Nanobody design review: UPF0251 protein Ana3638_07115

The nanobody covers a surface of the bacterial UPF0251 protein Ana3638_07115 made of largely hydrophobic strands, with charged residues on the adjoining loops and helices. Every structure and outcome here is computed, and none comes from experiment.

Target sequence: MPRSAKCRKVCAEFDHKVFTPEDNRLGYIVLSVDELEALRLCDLEDLEQEDAAKKMGISRGTFQRILYSGRHKTVEALCDGKGILVQGGNYEITERDCHCDFGCKRCKKQP

Starting nanobody: QVQLQESGGGLVQAGGSLRLSCAASGSTSGIMVMGWYRQAPGKEREQVAGIFGDDILIYADSVKGRFTISRDNDTVYLQMNSLKPEDTAVYYCAAGEYNPRTQTADIAYWGQGTQVTVSS

Predicted complex (target, then binder):
């Protein structure tokens, strides 16, 4: 019988999983790895939503829901002084199948 | 319903060590975050250390290298070494459950606090 879980392709390895305000009194917004990837592709790398969805292996409609949820959570954390815990989501890391152009900010070489 | 019981506070000379314990009881399976906060007189409560799931730890800059948080089942420990007078405060255990509807782990449970006093 089929499962309804969707496995999202993530083209980056996120090593920093906890972000805190200086005075964390309210706890954490839990931002999933696929939400962070959607934010990275659309809001950091400036891909159009359809192209970003293709990289994640999902429909544009699914991508938009993930993106909007990630945007909302991130702004809520910033405005309310909550930390962000990057954890969970239904994803797989596919660095082998994901080629960044030299214009990708994460692929820039540093001296 | 989660109850938190701290122990291990007390008076110690500068350079000394204490180990705080916090036992969580009740419906603990949903706890996603636990940690320690402290409040010195006239100051706001501040996070000292946190533990997330089994393997993600954070520390305030002022305690890095001196304090170690750990967990064994529903008990969280704070090993405090090389204590300084500035560490004098009431230390509170805190916990938050994962709420799948809001996708948050807000701190909702607090212990009563245990006094730590570091004399020079």
């Amino acid at each position: 019988m089929p499962r309804s879980a969707k496995c999202r392709k993530v083209c980056a390895e996120f090593d920093h999983k906890v972000f805190t305000p200086e005075d964390n009194r309210l706890g954490y917004i839990v931002l999933s790895v696929d939400e962070l990837e959607a934010l990275r592709l659309c809001d950091l790398e400036d891909l159009e939503q359809e192209d970003a969805a293709k990289k994640m292996g999902i429909s544009r409609g699914t991508f938009q829901r993930i993106l909007y949820s990630g945007r909302h959570k991130t702004v809520e954390a910033l405005c309310d002084g909550k930390g962000i815990l990057v954890q969970g989501g239904n994803y797989e890391i596919t660095e082998r199948d994901c080629h960044c152009d030299f214009g990708c900010k994460r692929c820039k070489k540093q001296p | 319903q989660v109850q938190l019981q701290e122990s291990g506070g007390g008076l110690v000379q500068a350079g000394g060590s204490l180990r705080l314990s916090c036992a969580a009881s009740g419906s603990t399976s949903g706890i996603m975050v636990m940690g320690w906060y402290r409040q010195a007189p006239g100051k706001e409560r501040e996070q000292v250390a946190g533990i997330f799931g089994d393997d993600i730890l954070i520390y305030a800059d002022s305690v890095k290298g001196r304090f170690t948080i750990s967990r064994d089942n529903d008990t969280v420990y704070l090993q405090m070494n090389s204590l300084k007078p500035e560490d004098t405060a009431v230390y509170y255990c805190a916990a938050g459950e994962y709420n799948p509807r809001t996708q948050t782990a807000d701190i909702a449970y607090w212990g009563q606090g245990t006094q730590v006093t570091v004399s020079s």

Numbering runs sequentially along each chain, without an antibody scheme. At the start, the binder's CDR3 forms backbone hydrogen bonds with target Y28 and V30, while its M32, F52 and I58 cover the patch formed by target V18, Y28 and L85. Each mutant is built on the current lead, initially this design, and compared with it.

1. Y98->W, in CDR3, scores below the current lead. The tyrosine rests against target V30, whereas the tryptophan mutant cannot be placed reliably on the target. The larger ring may fit poorly beside this small hydrophobic side chain.

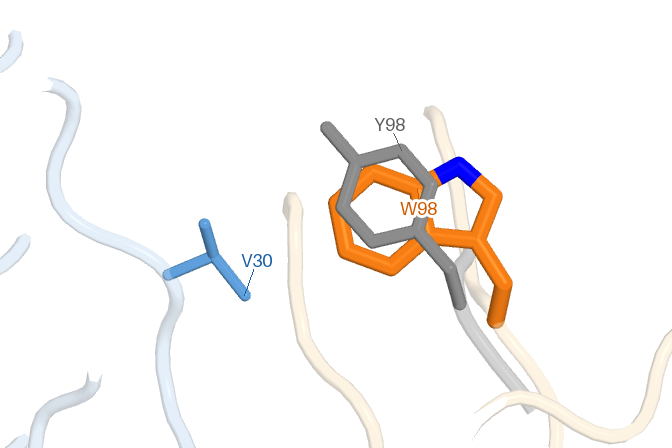
Y98->W beside target V30, with the old side chain in gray, the new one in orange and the target in blue. These views use one predicted model apiece and draw its polar contacts as dashes; only those that persist from model to model count as bonds in the text.

2. T104->D with A105->G, both in CDR3, scores far below the current lead. T104 lies against target I29, and A105 pairs its backbone with that of target Y28. The mutant has no dependable pose. A charge beside isoleucine could be costly, and flexible glycine could loosen the pairing, but the two effects cannot be separated.

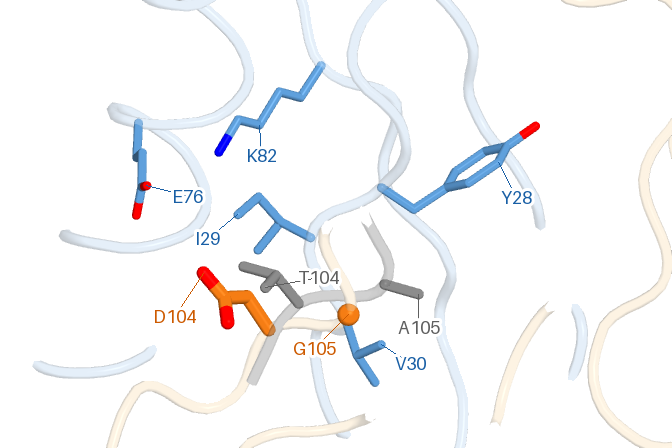
T104->D and A105->G, with target Y28, I29, V30, E76 and K82.

3. With D106->S in CDR3, the mutant scores below the current lead. The aspartate forms a salt bridge with target K82, which neutral serine cannot reproduce. Losing that charge pair is a plausible cause, although the new contacts are uncertain.

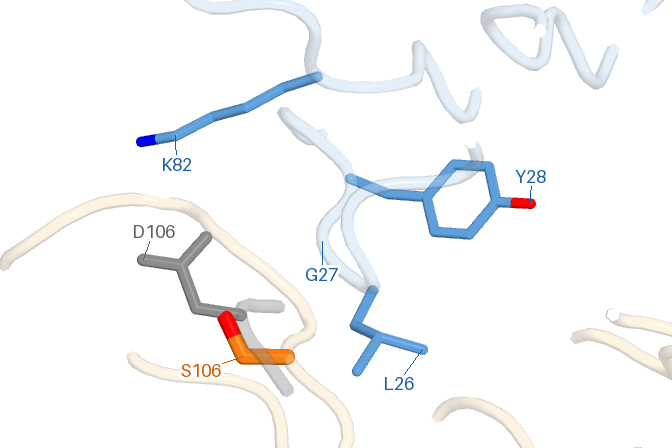
D106->S near target L26, G27, Y28 and K82.

4. Combining I56->K in CDR2 with D106->E in CDR3 gives a mutant that scores below the current lead. I56 leans on target K17 and D106 pairs with target K82; neither replacement is positioned with confidence. Lysine may repel target K17, while glutamate keeps the negative charge but may be too long for the same bridge.

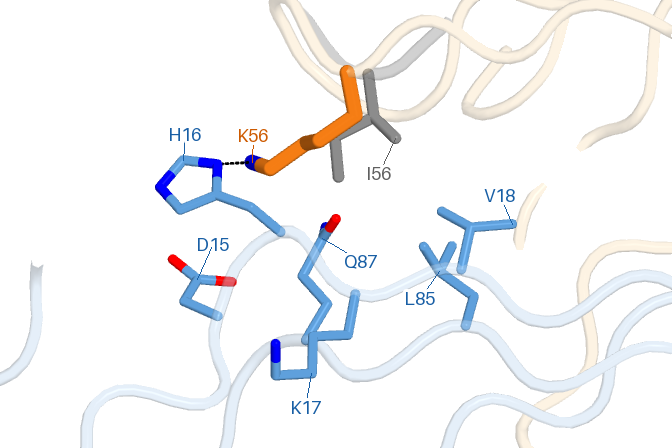
I56->K among target residues including K17, V18 and L85.

5. The CDR3 substitution Y98->I scores below the current lead. Isoleucine could in principle replace the tyrosine against target V30, but no trustworthy pose emerges. Taken with the tryptophan result, this suggests that hydrophobicity is not enough and that tyrosine's shape or hydroxyl matters.

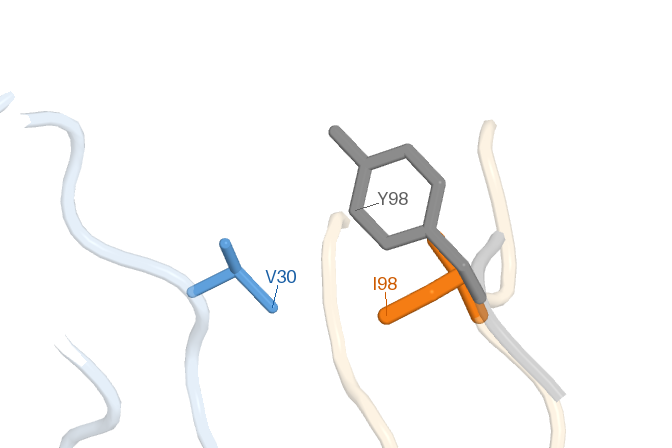
Y98->I next to target V30.

6. I58->R, in CDR2, scores about level with the current lead and is not kept. Arginine preserves isoleucine's contact with target V18 and adds a hydrogen bond to that residue's backbone. The bond brings no clear benefit, perhaps because drawing a charged group out of water offsets it.

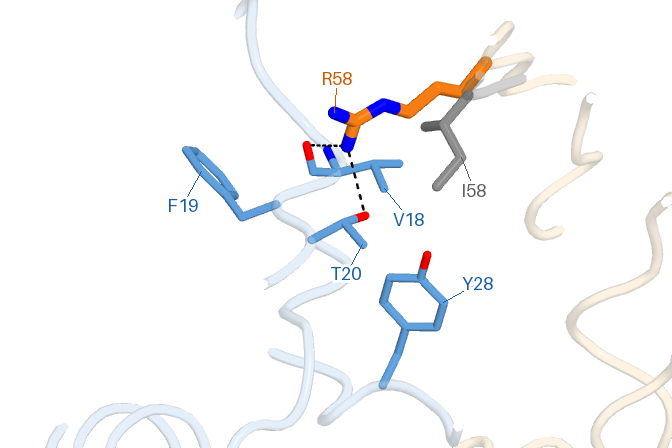
I58->R with target V18, F19, T20 and Y28.

7. Together, the CDR3 substitutions D106->L and I107->A score below the current lead. Leucine cannot keep the salt bridge to target K82, and alanine shortens a side chain that only grazes target L26 and G27. The new arrangement is unresolved. The lost charge fits mutant 3, though alanine may also contribute.

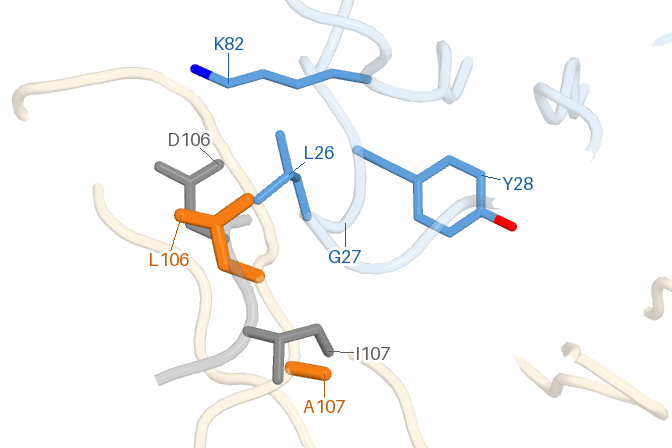
D106->L and I107->A, with target L26, G27, Y28 and K82.

8. V33->K, in CDR1, scores far below the current lead. Valine makes only glancing contact with target Y28, and the mutant lacks a reliable pose, so contacts do not explain the size of the drop. A long, charged side chain may be hard to accommodate here.

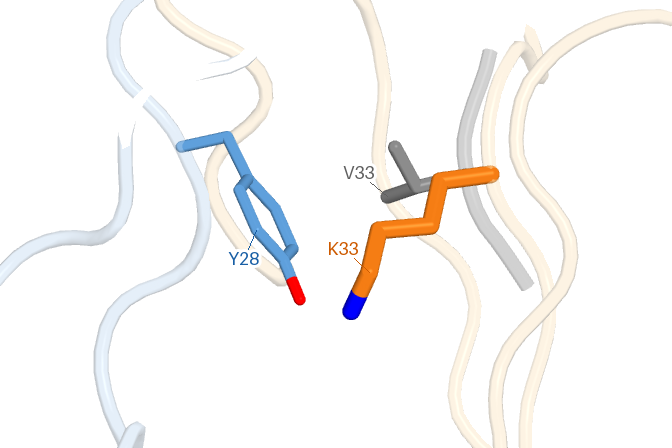
V33->K near target Y28, with the mutant laid onto the earlier design's pose.

9. A mutant carrying I58->V in CDR2 and T104->I in CDR3 scores below the current lead. The original residues sit against target V18 and I29, respectively; where their replacements lie is unclear. Valine may reach its partner less well, or isoleucine may crowd the CDR3 contact.

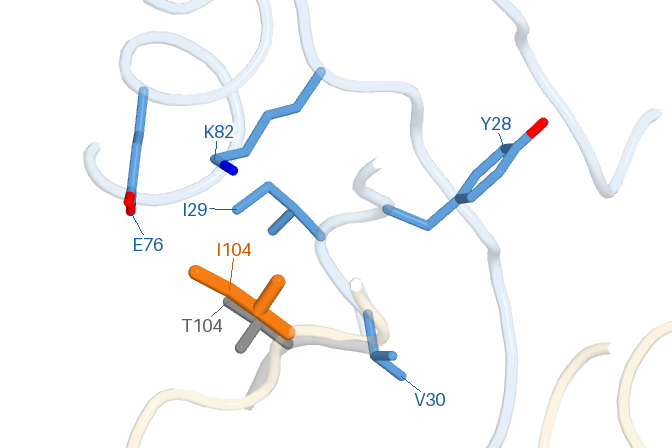
T104->I with target Y28, I29, V30, E76 and K82.

10. T104->K and D106->H, made together in CDR3, score far below the current lead. Packing on target I29 and the bridge to target K82 give way to an uncertain pose. Adding a lysine while removing an acid makes the loop more positive, which probably sits badly near target K82.

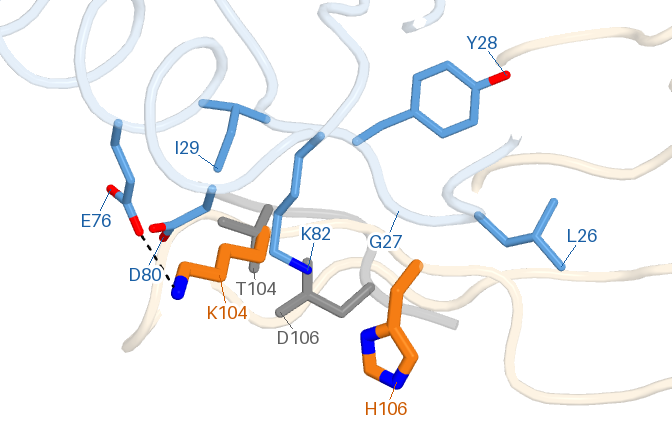
T104->K and D106->H among target residues including I29, E76, D80 and K82.

11. The CDR3 mutant D106->V scores below the current lead. Valine offers target K82 no partner charge, and the complex is not modelled with confidence. Polar serine and nonpolar valine each fall short as single substitutions, which points to the carboxylate as the useful feature.

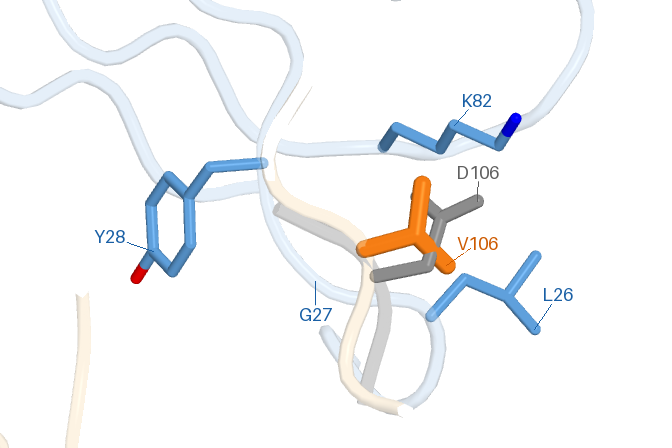
D106->V beside target L26, G27, Y28 and K82.

12. I58->L, in CDR2, scores above the current lead. Leucine keeps the contact with target V18, and elsewhere binder V33 now settles against target Y28. Moving the branch point without changing size or polarity may let the surfaces fit more closely. This mutant becomes the current lead.

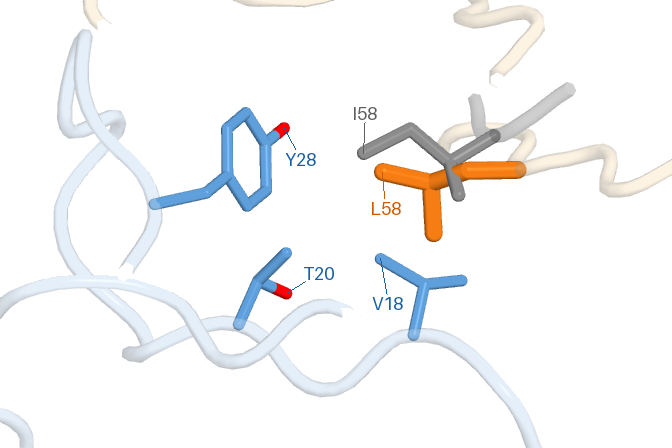
I58->L with target V18, T20 and Y28.

13. With M32->L in CDR1 and T104->S in CDR3, the mutant scores above the current lead. Leucine takes over methionine's contact with target L85. T104 only brushes target I29 and nearby residues in the current lead, whereas serine packs against I29. Binder Y37 and I107 also gain contact with target R25. The smaller serine may let CDR3 sit closer, but neither substitution is tested alone. Both are carried forward.

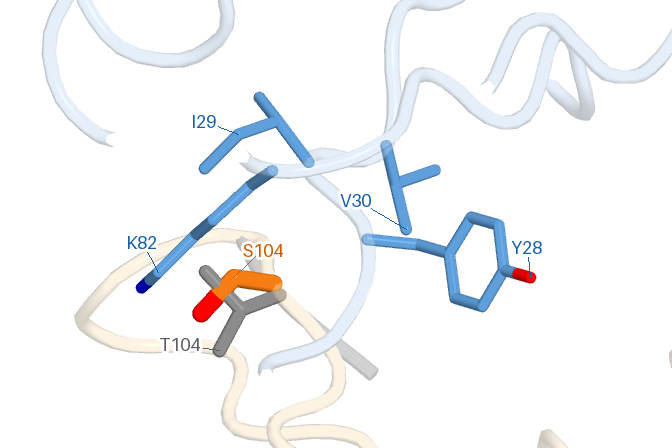
T104->S near target Y28, I29, V30 and K82.

14. L32->F in CDR1 plus F52->L in CDR2 scores below the current lead. F32 extends the contact from target L85 to V30 and Q87, and L52 still meets target V18, Y28 and L85. Binder D54 also gains packing and a backbone hydrogen bond with target Q87. These broader contacts do not explain the decline; possibly leucine fills the patch less well than the ring of F52.

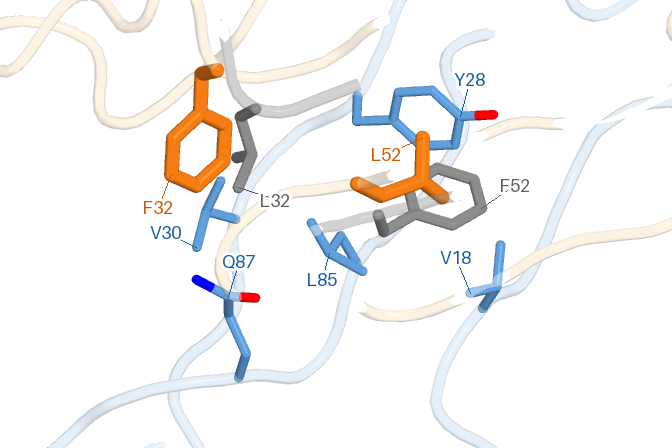
L32->F and F52->L, with target V18, Y28, V30, L85 and Q87.

15. The pairing of L58->G in CDR2 and A105->L in CDR3 scores far below the current lead. In that lead, L58 rests on target T20 and A105 bonds to the backbone of target Y28. The mutant cannot be reliably positioned. Glycine removes a packing side chain, and leucine may be too bulky for the backbone pairing; either could be responsible.

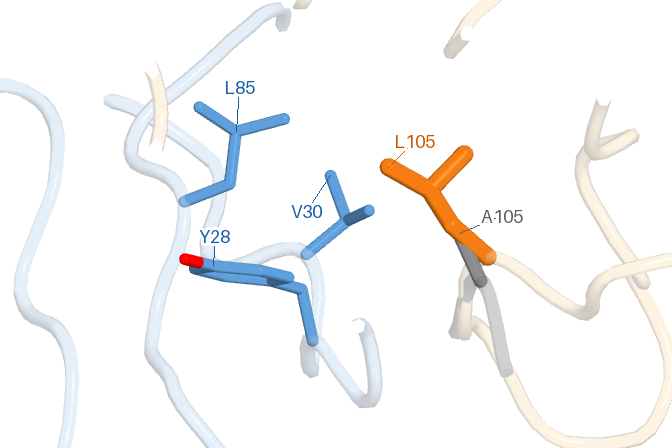
A105->L beside target Y28, V30 and L85.

16. I56->L in CDR2, combined with D106->S in CDR3, scores far below the current lead. L56 retains target K17 but loses L85. S106 gives up the bridge to target K82 and merely skims target L26 and G27. Binder V33 also loses its packing on target Y28, as do framework Y37 and R45 on target R25, suggesting a wider shift. The drop exceeds that of mutant 3, but the lead has changed, so I56->L cannot be singled out.

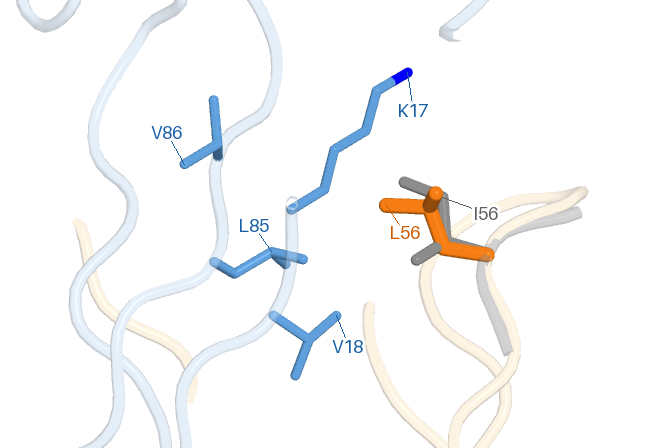
I56->L with target K17, V18, L85 and V86, the old binder laid onto the new pose.

17. D54->N in CDR2 with Q103->E in CDR3 scores above the current lead. Neither residue at binder position 54 touches the target consistently. E103 keeps the backbone bond to target V30 and the packing on target K73, while the hydrogen bond to K73 becomes a salt bridge. That pairing plausibly outweighs repulsion from nearby target E35, although D54->N may contribute. Both substitutions are kept.

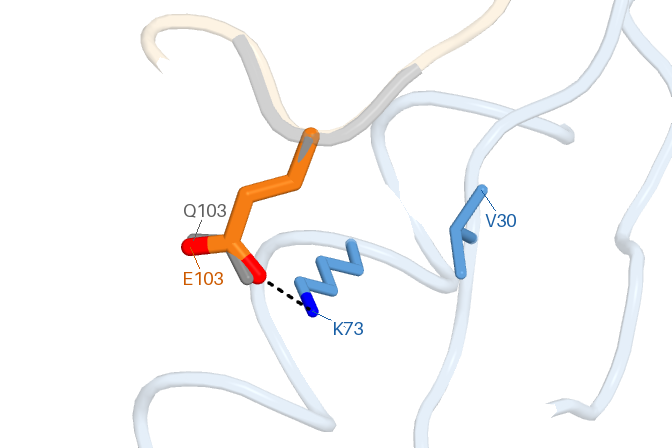
Q103->E with target V30 and K73.

Mutant 17 is the best design overall, carrying M32->L, D54->N, I58->L, Q103->E and T104->S. It scores far above the starting nanobody, and its interface is predicted with moderate confidence.

Final nanobody: QVQLQESGGGLVQAGGSLRLSCAASGSTSGILVMGWYRQAPGKEREQVAGIFGNDILLYADSVKGRFTISRDNDTVYLQMNSLKPEDTAVYYCAAGEYNPRTESADIAYWGQGTQVTVSS

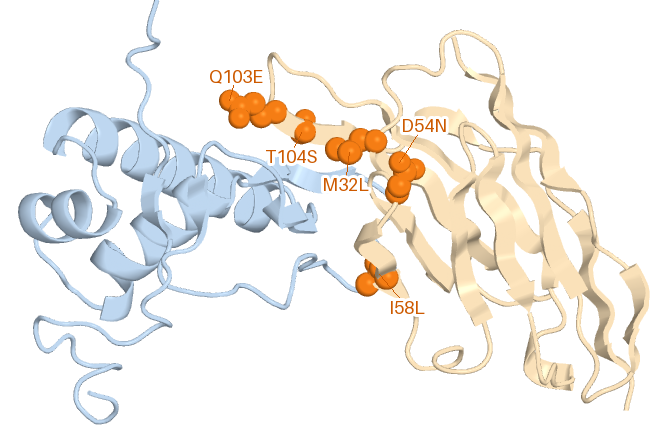
The final complex, with the target in pale blue, the binder in pale orange and side chains that differ from the start as orange spheres.

The predictions favor a CDR3 that runs along the target's backbone, with binder positions 103, 105 and 107 hydrogen-bonded to target V30, Y28 and L26. Acids suit the flanking lysines: glutamate at 103 for target K73 and aspartate at 106 for target K82. Between them, small serine and alanine fare best, although the evidence for positions 103 to 105 comes from paired substitutions. Tyrosine is preferred at 98, against target V30.

On the patch of target V18, Y28 and L85, the favored binder residues are hydrophobic: L32, V33, aromatic F52 and I56, with leucine nearby at 58. Binder Y37, I107 and W110 pack around target R25. The predictions argue against removing the charge at 106 or placing lysine at 33 and, less certainly, against bulk or charge at 104, glycine or leucine at 105, and lysine at 56. Added contacts alone are a poor guide to predicted binding on this surface.